The binder covers a largely hydrophobic patch on a DNA repair protein from Sphingomonadales, where leucine-rich strands lie beside a helix and arginine-bearing loops line the rim.

Target sequence: MTSLLLEPAESGTARMLDGPAAAYRLFAGLSDAPRELAVFAYVDAAGTLLGLRHAPGEAVDSCAIPVRAVAGDALAFGACGLVMAHNHPSGDPTPSRGDREATRGLARALGPLGVRVIDHLVFARRGTTSFRALGWL

The starting design, a helical minibinder of 71 residues: SEVKKKIALIILNLTAIIFEDDEKAMKKIEKVKKAVKAGDKKEARKAAKELIKYLREEKGFPIDFLLDLLN

Modelled complex:
């Protein structure tokens, strides 16, 4: 991996995800997505955004989330943290059983790699749910 | 397609939030958004390549997947 340590922080300057409000603001537009869409935001220890990935939302709540792909992206970005989000076009922000199981599996796989799943946010027209706020992360 | 167009606009809005303090990035983002809203695929892809190059080279922020949404 090419080290990001060789570049000044200001050349890679992006918004910091330095708290729940910043994460909510970043992902708020997901509530309007016409189908399930998942977004993965990779961050360093300071919360600086290093990269984004997206996937169809069915990948989040099925066995189709490729843990290997998420782990590979995290390592390639030099990330130590991940904030993930998806939407429910139904308008109901309640995480499904599949959402919970996939998130737990991902967190368990990434932990040994030094990558923490900081939060998983679910956006819908009727509200937003945070896995961290619910105590599930 | 209309679904890809909507997703592309969502991704561009996320990108605008990320780089809201970068005037050059914001201008390039708005150029892509304008072309997407106009339905001008050729211009949208051209503008997106300029945005992708800028973010990769100046910010180390890869967003090449955006082109897949603008086919």
């Amino acid at each position: 991996m090419t080290s990001l340590l060789l570049e000044p922080a200001e050349s890679g300057t992006a918004r910091m995800l330095d708290g729940p409000a910043a994460a909510y603001r970043l992902f708020a537009g997901l509530s309007d997505a016409p189908r399930e869409l998942a977004v993965f935001a990779y961050v360093d220890a300071a919360g600086t955004l290093l990269g984004l990935r997206h996937a169809p939302g069915e990948a989040v709540d099925s066995c189709a989330i490729p843990v290997r792909a998420v782990a590979g992206d995290a390592l390639a970005f030099g990330a130590c943290g991940l904030v993930m989000a998806h939407n429910h076009p139904s308008g109901d922000p309640t995480p499904s059983r599949g959402d919970r199981e996939a998130t737990r599996g991902l967190a368990r796989a990434l932990g040994p790699l030094g990558v923490r799943v900081i939060d998983h946010l679910v956006f819908a027209r009727r509200g937003t749910t945070s896995f961290r706020a619910l105590g599930w992360l | 397609s209309e679904v890809k167009k909507k997703i592309a606009l969502i991704i561009l809005n996320l990108t605008a939030i990320i780089f809201e303090d970068d005037e050059k990035a914001m201008k390039k983002i708005e150029k892509v958004k304008k072309a997407v809203k106009a339905g001008d695929k050729k211009e949208a892809r051209k503008a997106a390549k300029e945005l992708i190059k800028y973010l990769r080279e100046e910010k180390g922020f890869p967003i090449d997947f955006l082109l897949d949404l603008l086919n």

The binder meets this patch mainly through its first helix, its fourth helix and the loop leading into the fourth. All structures and changes in binding here come from computation, not measurement. Each step mutates the working design, the best one so far, and is judged against it.

## Step 1: Position 62

Histidine goes in place of Pro62, a binder loop residue resting against the target's Phe77. If this mutation is made, binding is likely to be far better.

His62 keeps that contact and forms backbone hydrogen bonds with target Leu50 and Leu52. Proline has no amide hydrogen to donate, so replacing it probably lets the loop pair with the target strand. His62 joins the working design.

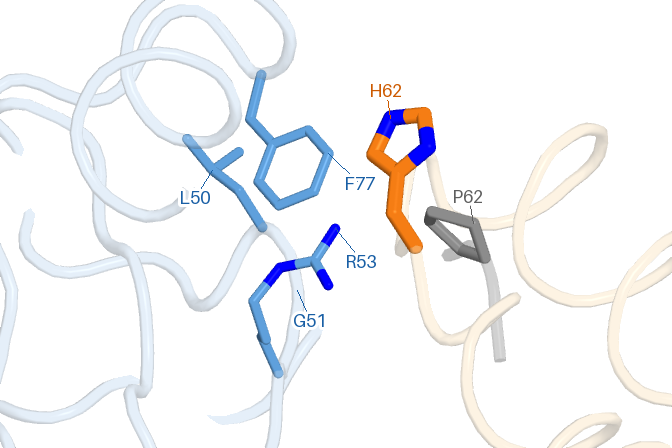
Histidine in place of Pro62, with the old side chain gray, the new one orange, and target Leu50, Gly51, Arg53 and Phe77 blue. Dashes in these pictures mark polar contacts in a single prediction; a bond that most other predictions lack is treated as absent in the text.

## Step 2: Positions 20 and 62

Lysine goes in place of Glu20, which forms a salt bridge with target Arg25, and asparagine in place of the strand-pairing His62. The computed result is much weaker binding.

Asn62 preserves the backbone bonds and adds a hydrogen bond to target Arg53, while Lys20 finds no steady partner. Reversing a charge near an arginine is a plausible cause, though neither mutation is tested alone. Both are dropped.

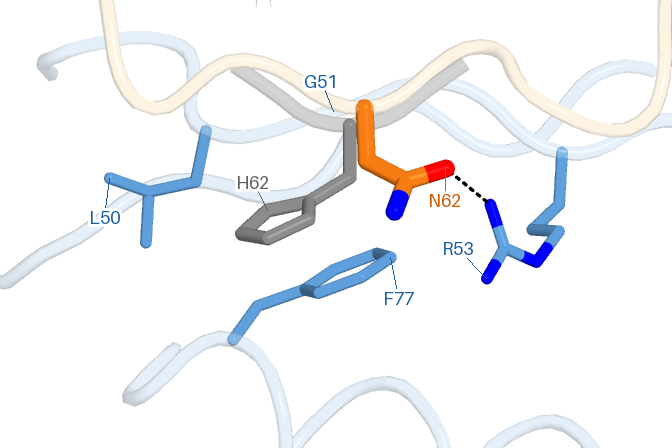
Asparagine in place of His62, beside target Leu50, Gly51, Arg53 and Phe77.

## Step 3: Positions 7 and 14

The first helix takes tryptophan in place of Ile7, which touches target Leu37, and valine in place of Leu14, which sits against target Leu26, Phe27 and Val39. With these mutations, predicted affinity falls steeply.

The variant cannot be placed reliably on the target. Tryptophan may crowd its neighbours, or valine may leave a hydrophobic hollow underfilled.

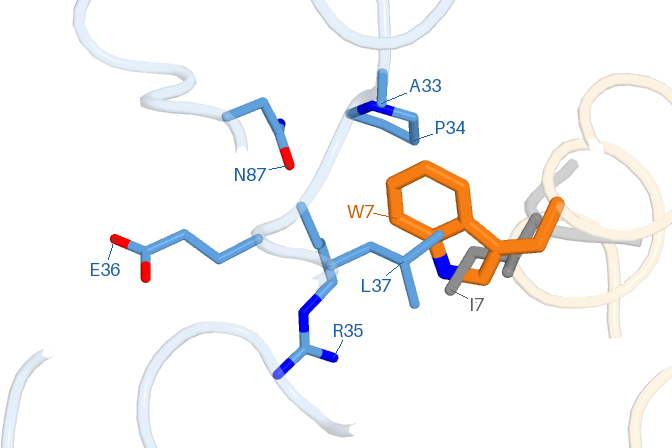
Tryptophan in place of Ile7, near target Pro34, Arg35 and Leu37.

## Step 4: Positions 17 and 19

Valine goes in place of Ile17, which contacts target Leu26, and serine in place of Phe19, which has no steady target contact. In two words, the prediction is much worse.

Val17 reaches target Arg25 and Leu26, and Ser19 makes no lasting contact, but the binder's Ile18 loses target Leu26 and Leu52. Shrinking both its neighbours may unsettle this end of the helix.

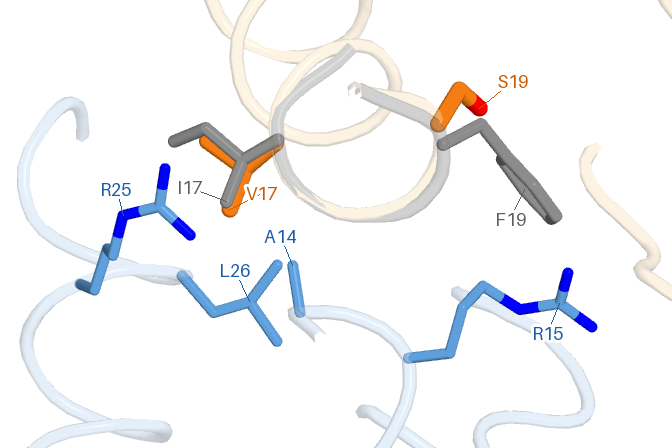
Valine in place of Ile17 and serine in place of Phe19, with target Ala14, Arg15, Arg25 and Leu26.

## Step 5: Positions 17 and 18

This step puts lysine in place of Ile17, next to target Leu26, and phenylalanine in place of Ile18, which nestles among target Arg15, Leu26, Leu49 and Leu52. If both are made, binding is expected to be poorer.

Lys17 only grazes target Arg25, and Phe18 retains just target Leu26 and Leu49. A charged tip and a flat ring probably fit these leucines less well than isoleucine does.

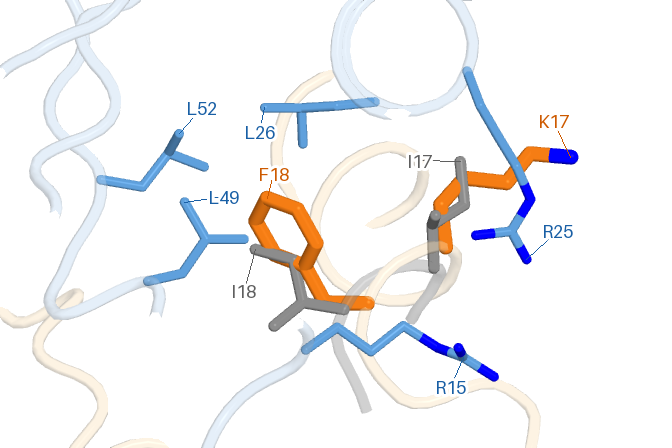
Lysine in place of Ile17 and phenylalanine in place of Ile18, with target Arg25, Leu26, Leu49 and Leu52.

## Step 6: Positions 60 and 61

Methionine goes in place of Gly60, which brushes target Leu50, and valine in place of Phe61, which lies across target Leu49, Leu50, Gly51 and Leu52. Computation gives far weaker binding.

Both new residues merely skim the target, and the binder's Ile17 and Ile18 lose some leucine packing. Valine is probably too short to cover the flat space over target Gly51, although losing the binder's flexible glycine may also matter.

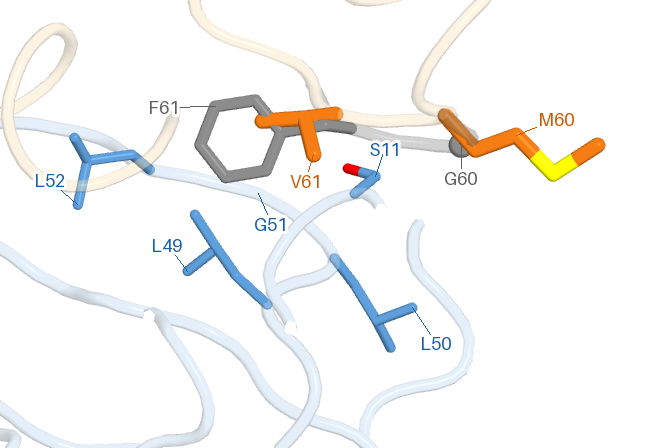
Methionine in place of Gly60 and valine in place of Phe61, along target Leu49 to Leu52.

## Step 7: Positions 60 and 69

Alanine goes in place of Gly60, at the edge of target Leu50, and tyrosine in place of Leu69, which leans on target His54 from the fourth helix. In that event, affinity is predicted to decrease sharply.

Both positions keep their partners, and the first helix even gains contacts, so the contacts do not explain the loss.

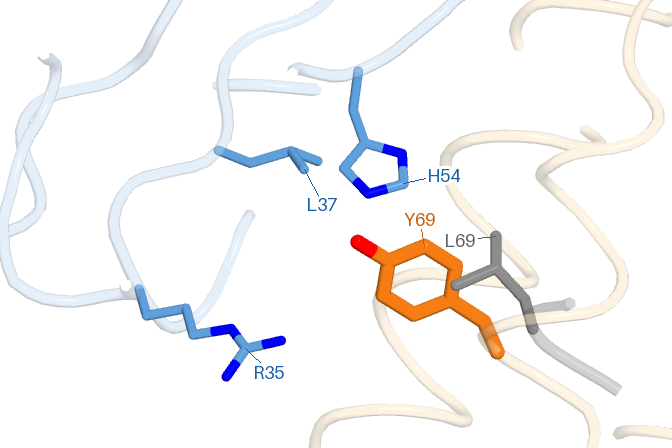
Tyrosine in place of Leu69, near target Arg35, Leu37 and His54.

## Step 8: Positions 59 and 61

Serine goes in place of Lys59, a third-helix residue with no steady target partner, and tryptophan in place of Phe61, which spans target Leu49 to Leu52. Summed up briefly, modelled binding is far worse.

Ser59 stays unengaged and Trp61 covers the same stretch, but the binder's His62 loses its backbone bonds. The larger ring may push the loop away from the strand, though serine's share is unknown.

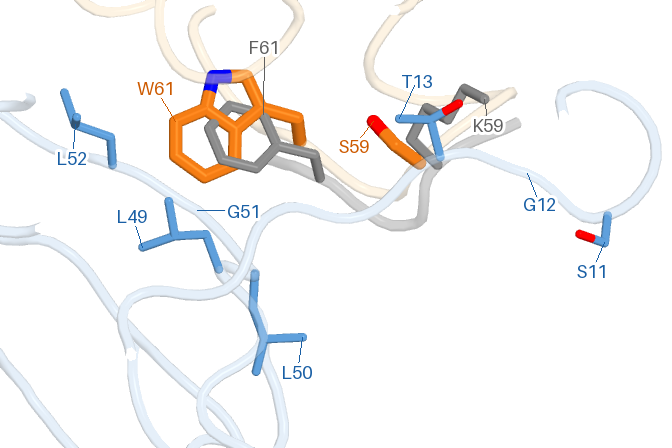
Serine in place of Lys59 and tryptophan in place of Phe61, with target Ser11 to Thr13 and Leu49 to Leu52.

## Step 9: Positions 5 and 21

Alanine goes in place of Lys5 in the first helix, and threonine in place of Asp21 in the following loop. Neither original residue touches the target consistently. With both made, binding is predicted to be better.

The replacements make no steady contact either, leaving the gain unexplained at the interface. An effect on the binder's own fold is possible, since alanine favors helices. Ala5 and Thr21 are carried forward.

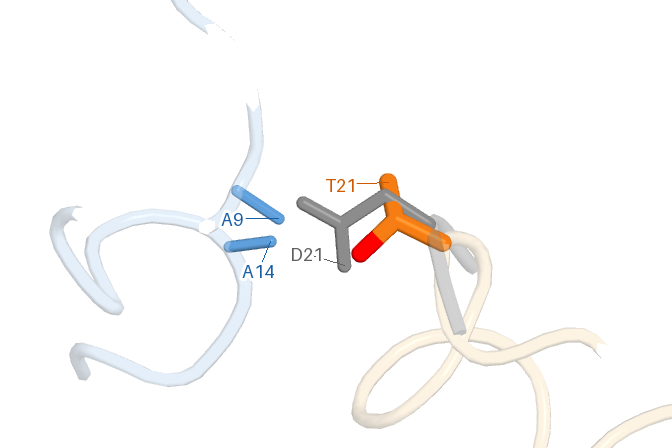
Threonine in place of Asp21, with target Ala9 and Ala14.

## Step 10: Positions 61 and 69

Valine in place of Phe61, which covers target Leu49 to Leu52, is paired with phenylalanine in place of Leu69, which meets target His54. Computed binding is much weaker.

No dependable bound arrangement emerges. Both positions have figured in earlier losses, so either size change could be responsible.

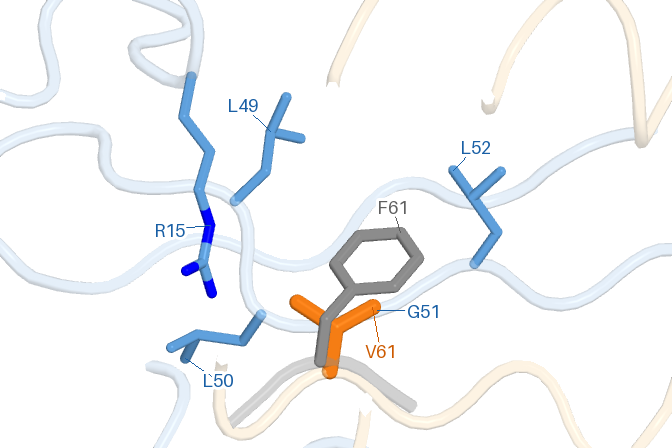
Valine in place of Phe61, overlaid on the earlier design's pose, with target Arg15 and Leu49 to Leu52.

## Step 11: Positions 18 and 59

Leucine goes in place of Ile18, which contacts target Arg15, Leu26, Leu49 and Leu52. Tyrosine goes in place of Lys59, which now has a backbone hydrogen bond to target Arg15. Given this pair, affinity is expected to drop a long way.

Leu18 trades target Leu52 for Ala14, and Tyr59 rests against the arginine without the hydrogen bond. Isoleucine's branching, the lost bond or both may matter.

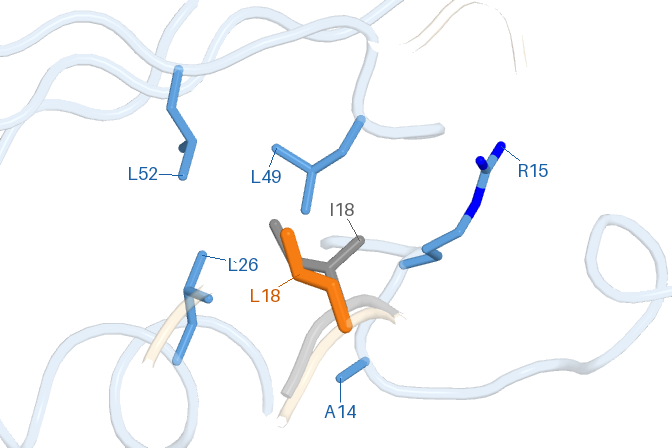
Leucine in place of Ile18, among target Ala14, Arg15, Leu26, Leu49 and Leu52.

## Step 12: Positions 6 and 62

Glutamate goes in place of Lys6, which lies against target Pro34, and phenylalanine in place of His62, which pairs with the strand and touches target Phe77. In a word, the prediction is neutral.

Glu6 keeps the proline contact and adds a salt bridge to target Arg35. Phe62 preserves histidine's contacts, consistent with a mainly backbone role. The two effects could be small or could cancel, and the working design stays unchanged.

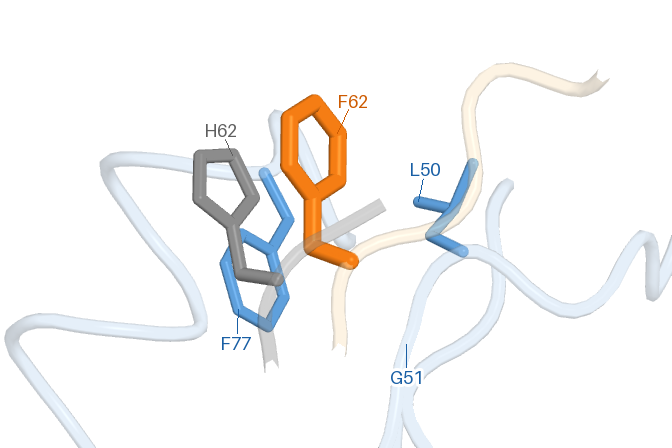
Phenylalanine in place of His62, beside target Leu50, Gly51 and Phe77.

## Step 13: Position 69

Tyrosine goes in place of Leu69, the neighbour of target His54, this time alone. If it is introduced, predicted binding is far poorer.

Tyr69 still meets the histidine and contacts are gained elsewhere, so the cause is unclear, though the bulky ring may fit awkwardly. Tyrosine alone could thus account for step 7, leaving the effect of the binder's Ala60 unresolved.

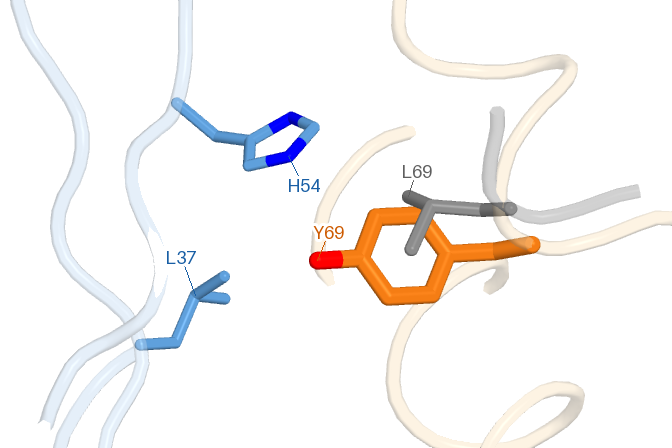
Tyrosine in place of Leu69, with target Leu37 and His54.

## Step 14: Positions 7 and 61

Leucine goes in place of Ile7, now touching target Pro34 and Leu37, and valine in place of Phe61, over target Leu49 to Leu52. The calculation returns much weaker binding.

The binder's placement is too uncertain to read contacts from. Every variant carrying Val61 has fared badly, whatever accompanies it, which points to the missing ring without isolating it.

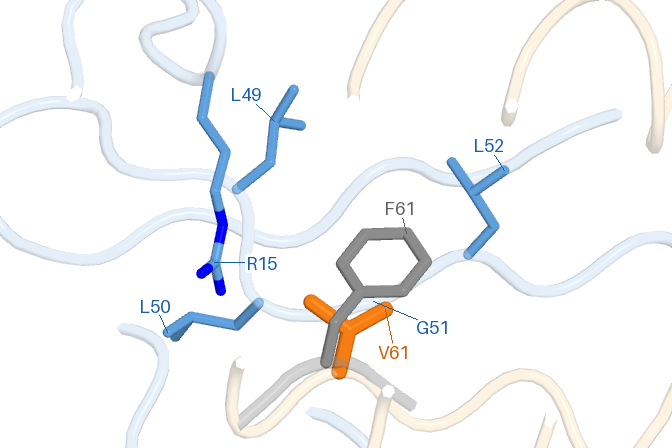
Valine in place of Phe61, superimposed on the earlier design's pose, near target Arg15 and Leu49 to Leu52.

## Step 15: Positions 6 and 7

Glutamate goes in place of Lys6, beside target Pro34, and glutamine in place of Ile7, against target Pro34 and Leu37. With these mutations, affinity is predicted to increase.

Glu6 again forms a salt bridge with target Arg35, while Gln7 lightly touches target Leu37, His54, Pro56 and Gly57. The binder's Ile10 shifts from target Ala33 to Leu37, and its Phe65 gains target Leu52 and His54. Charge pairing and repacking may both contribute. Both mutations enter the working design.

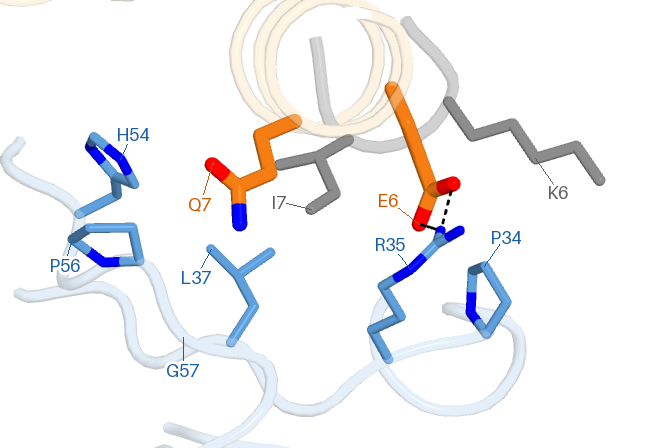
Glutamate in place of Lys6 and glutamine in place of Ile7, with target Pro34, Arg35, Leu37 and His54.

## Step 16: Positions 19 and 63

Glutamate goes in place of Phe19, which now rests on target Arg15, and lysine in place of Ile63, a loop residue in faint contact with target Leu52. In short, the predicted outcome is far worse.

The model settles on no trustworthy complex. Both mutations exchange a hydrophobic side chain for a charged one, which might disturb the interface or the binder's own packing. Neither is kept.

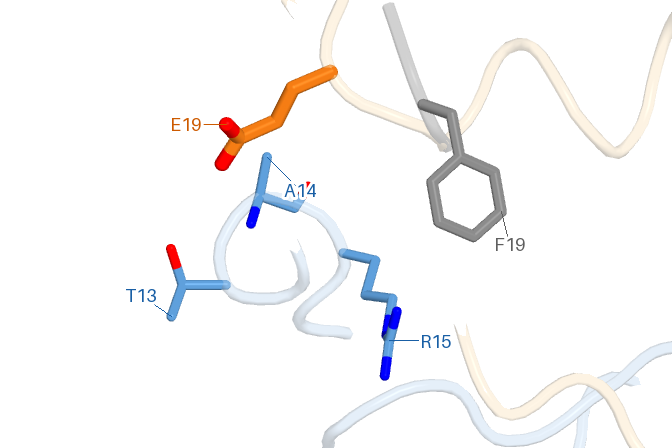
Glutamate in place of Phe19, overlaid on the earlier design's pose, with target Thr13, Ala14 and Arg15.

## What the target wants

The best design overall comes from step 15. It carries Ala5, Glu6, Gln7, Thr21 and His62, and is predicted to bind far better than the start, with a confidently modelled interface.

Final sequence: SEVKAEQALIILNLTAIIFETDEKAMKKIEKVKKAVKAGDKKEARKAAKELIKYLREEKGFHIDFLLDLLN

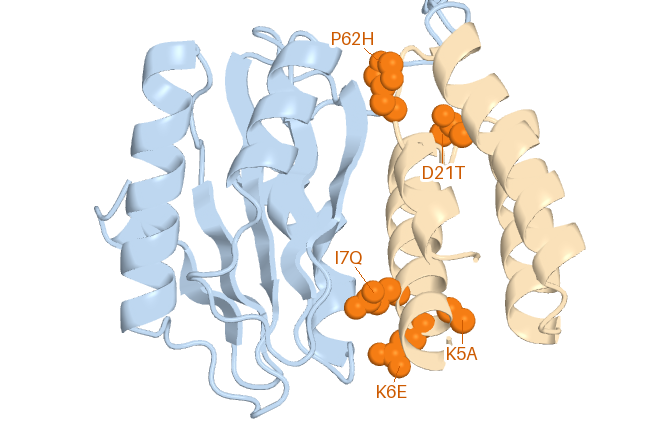
The whole final complex, with the target pale blue, the binder pale orange and the side chains that differ from the start as orange spheres.

The predictions favor an aliphatic face on the binder's first helix, with Leu14, Ile17 and Ile18 gathered around target Leu26. In the binder's loop, they favor phenylalanine at 61 over target Leu49 to Leu52, followed by a residue such as histidine whose backbone can pair with that strand. The binder's Phe65 and Leu69 extend the interface to target His54.

At the rim, the favored design pairs its Glu6 with target Arg35, has glutamine at 7, and uses its Lys59 for hydrogen bonds to target Ser11 and Arg15.

Single mutations argue most clearly against proline at binder position 62 and tyrosine at 69. Paired mutations also caution against valine or tryptophan at 61, reshaping the aliphatic face, reversing the charge at 20, and putting charges at 19 and 63.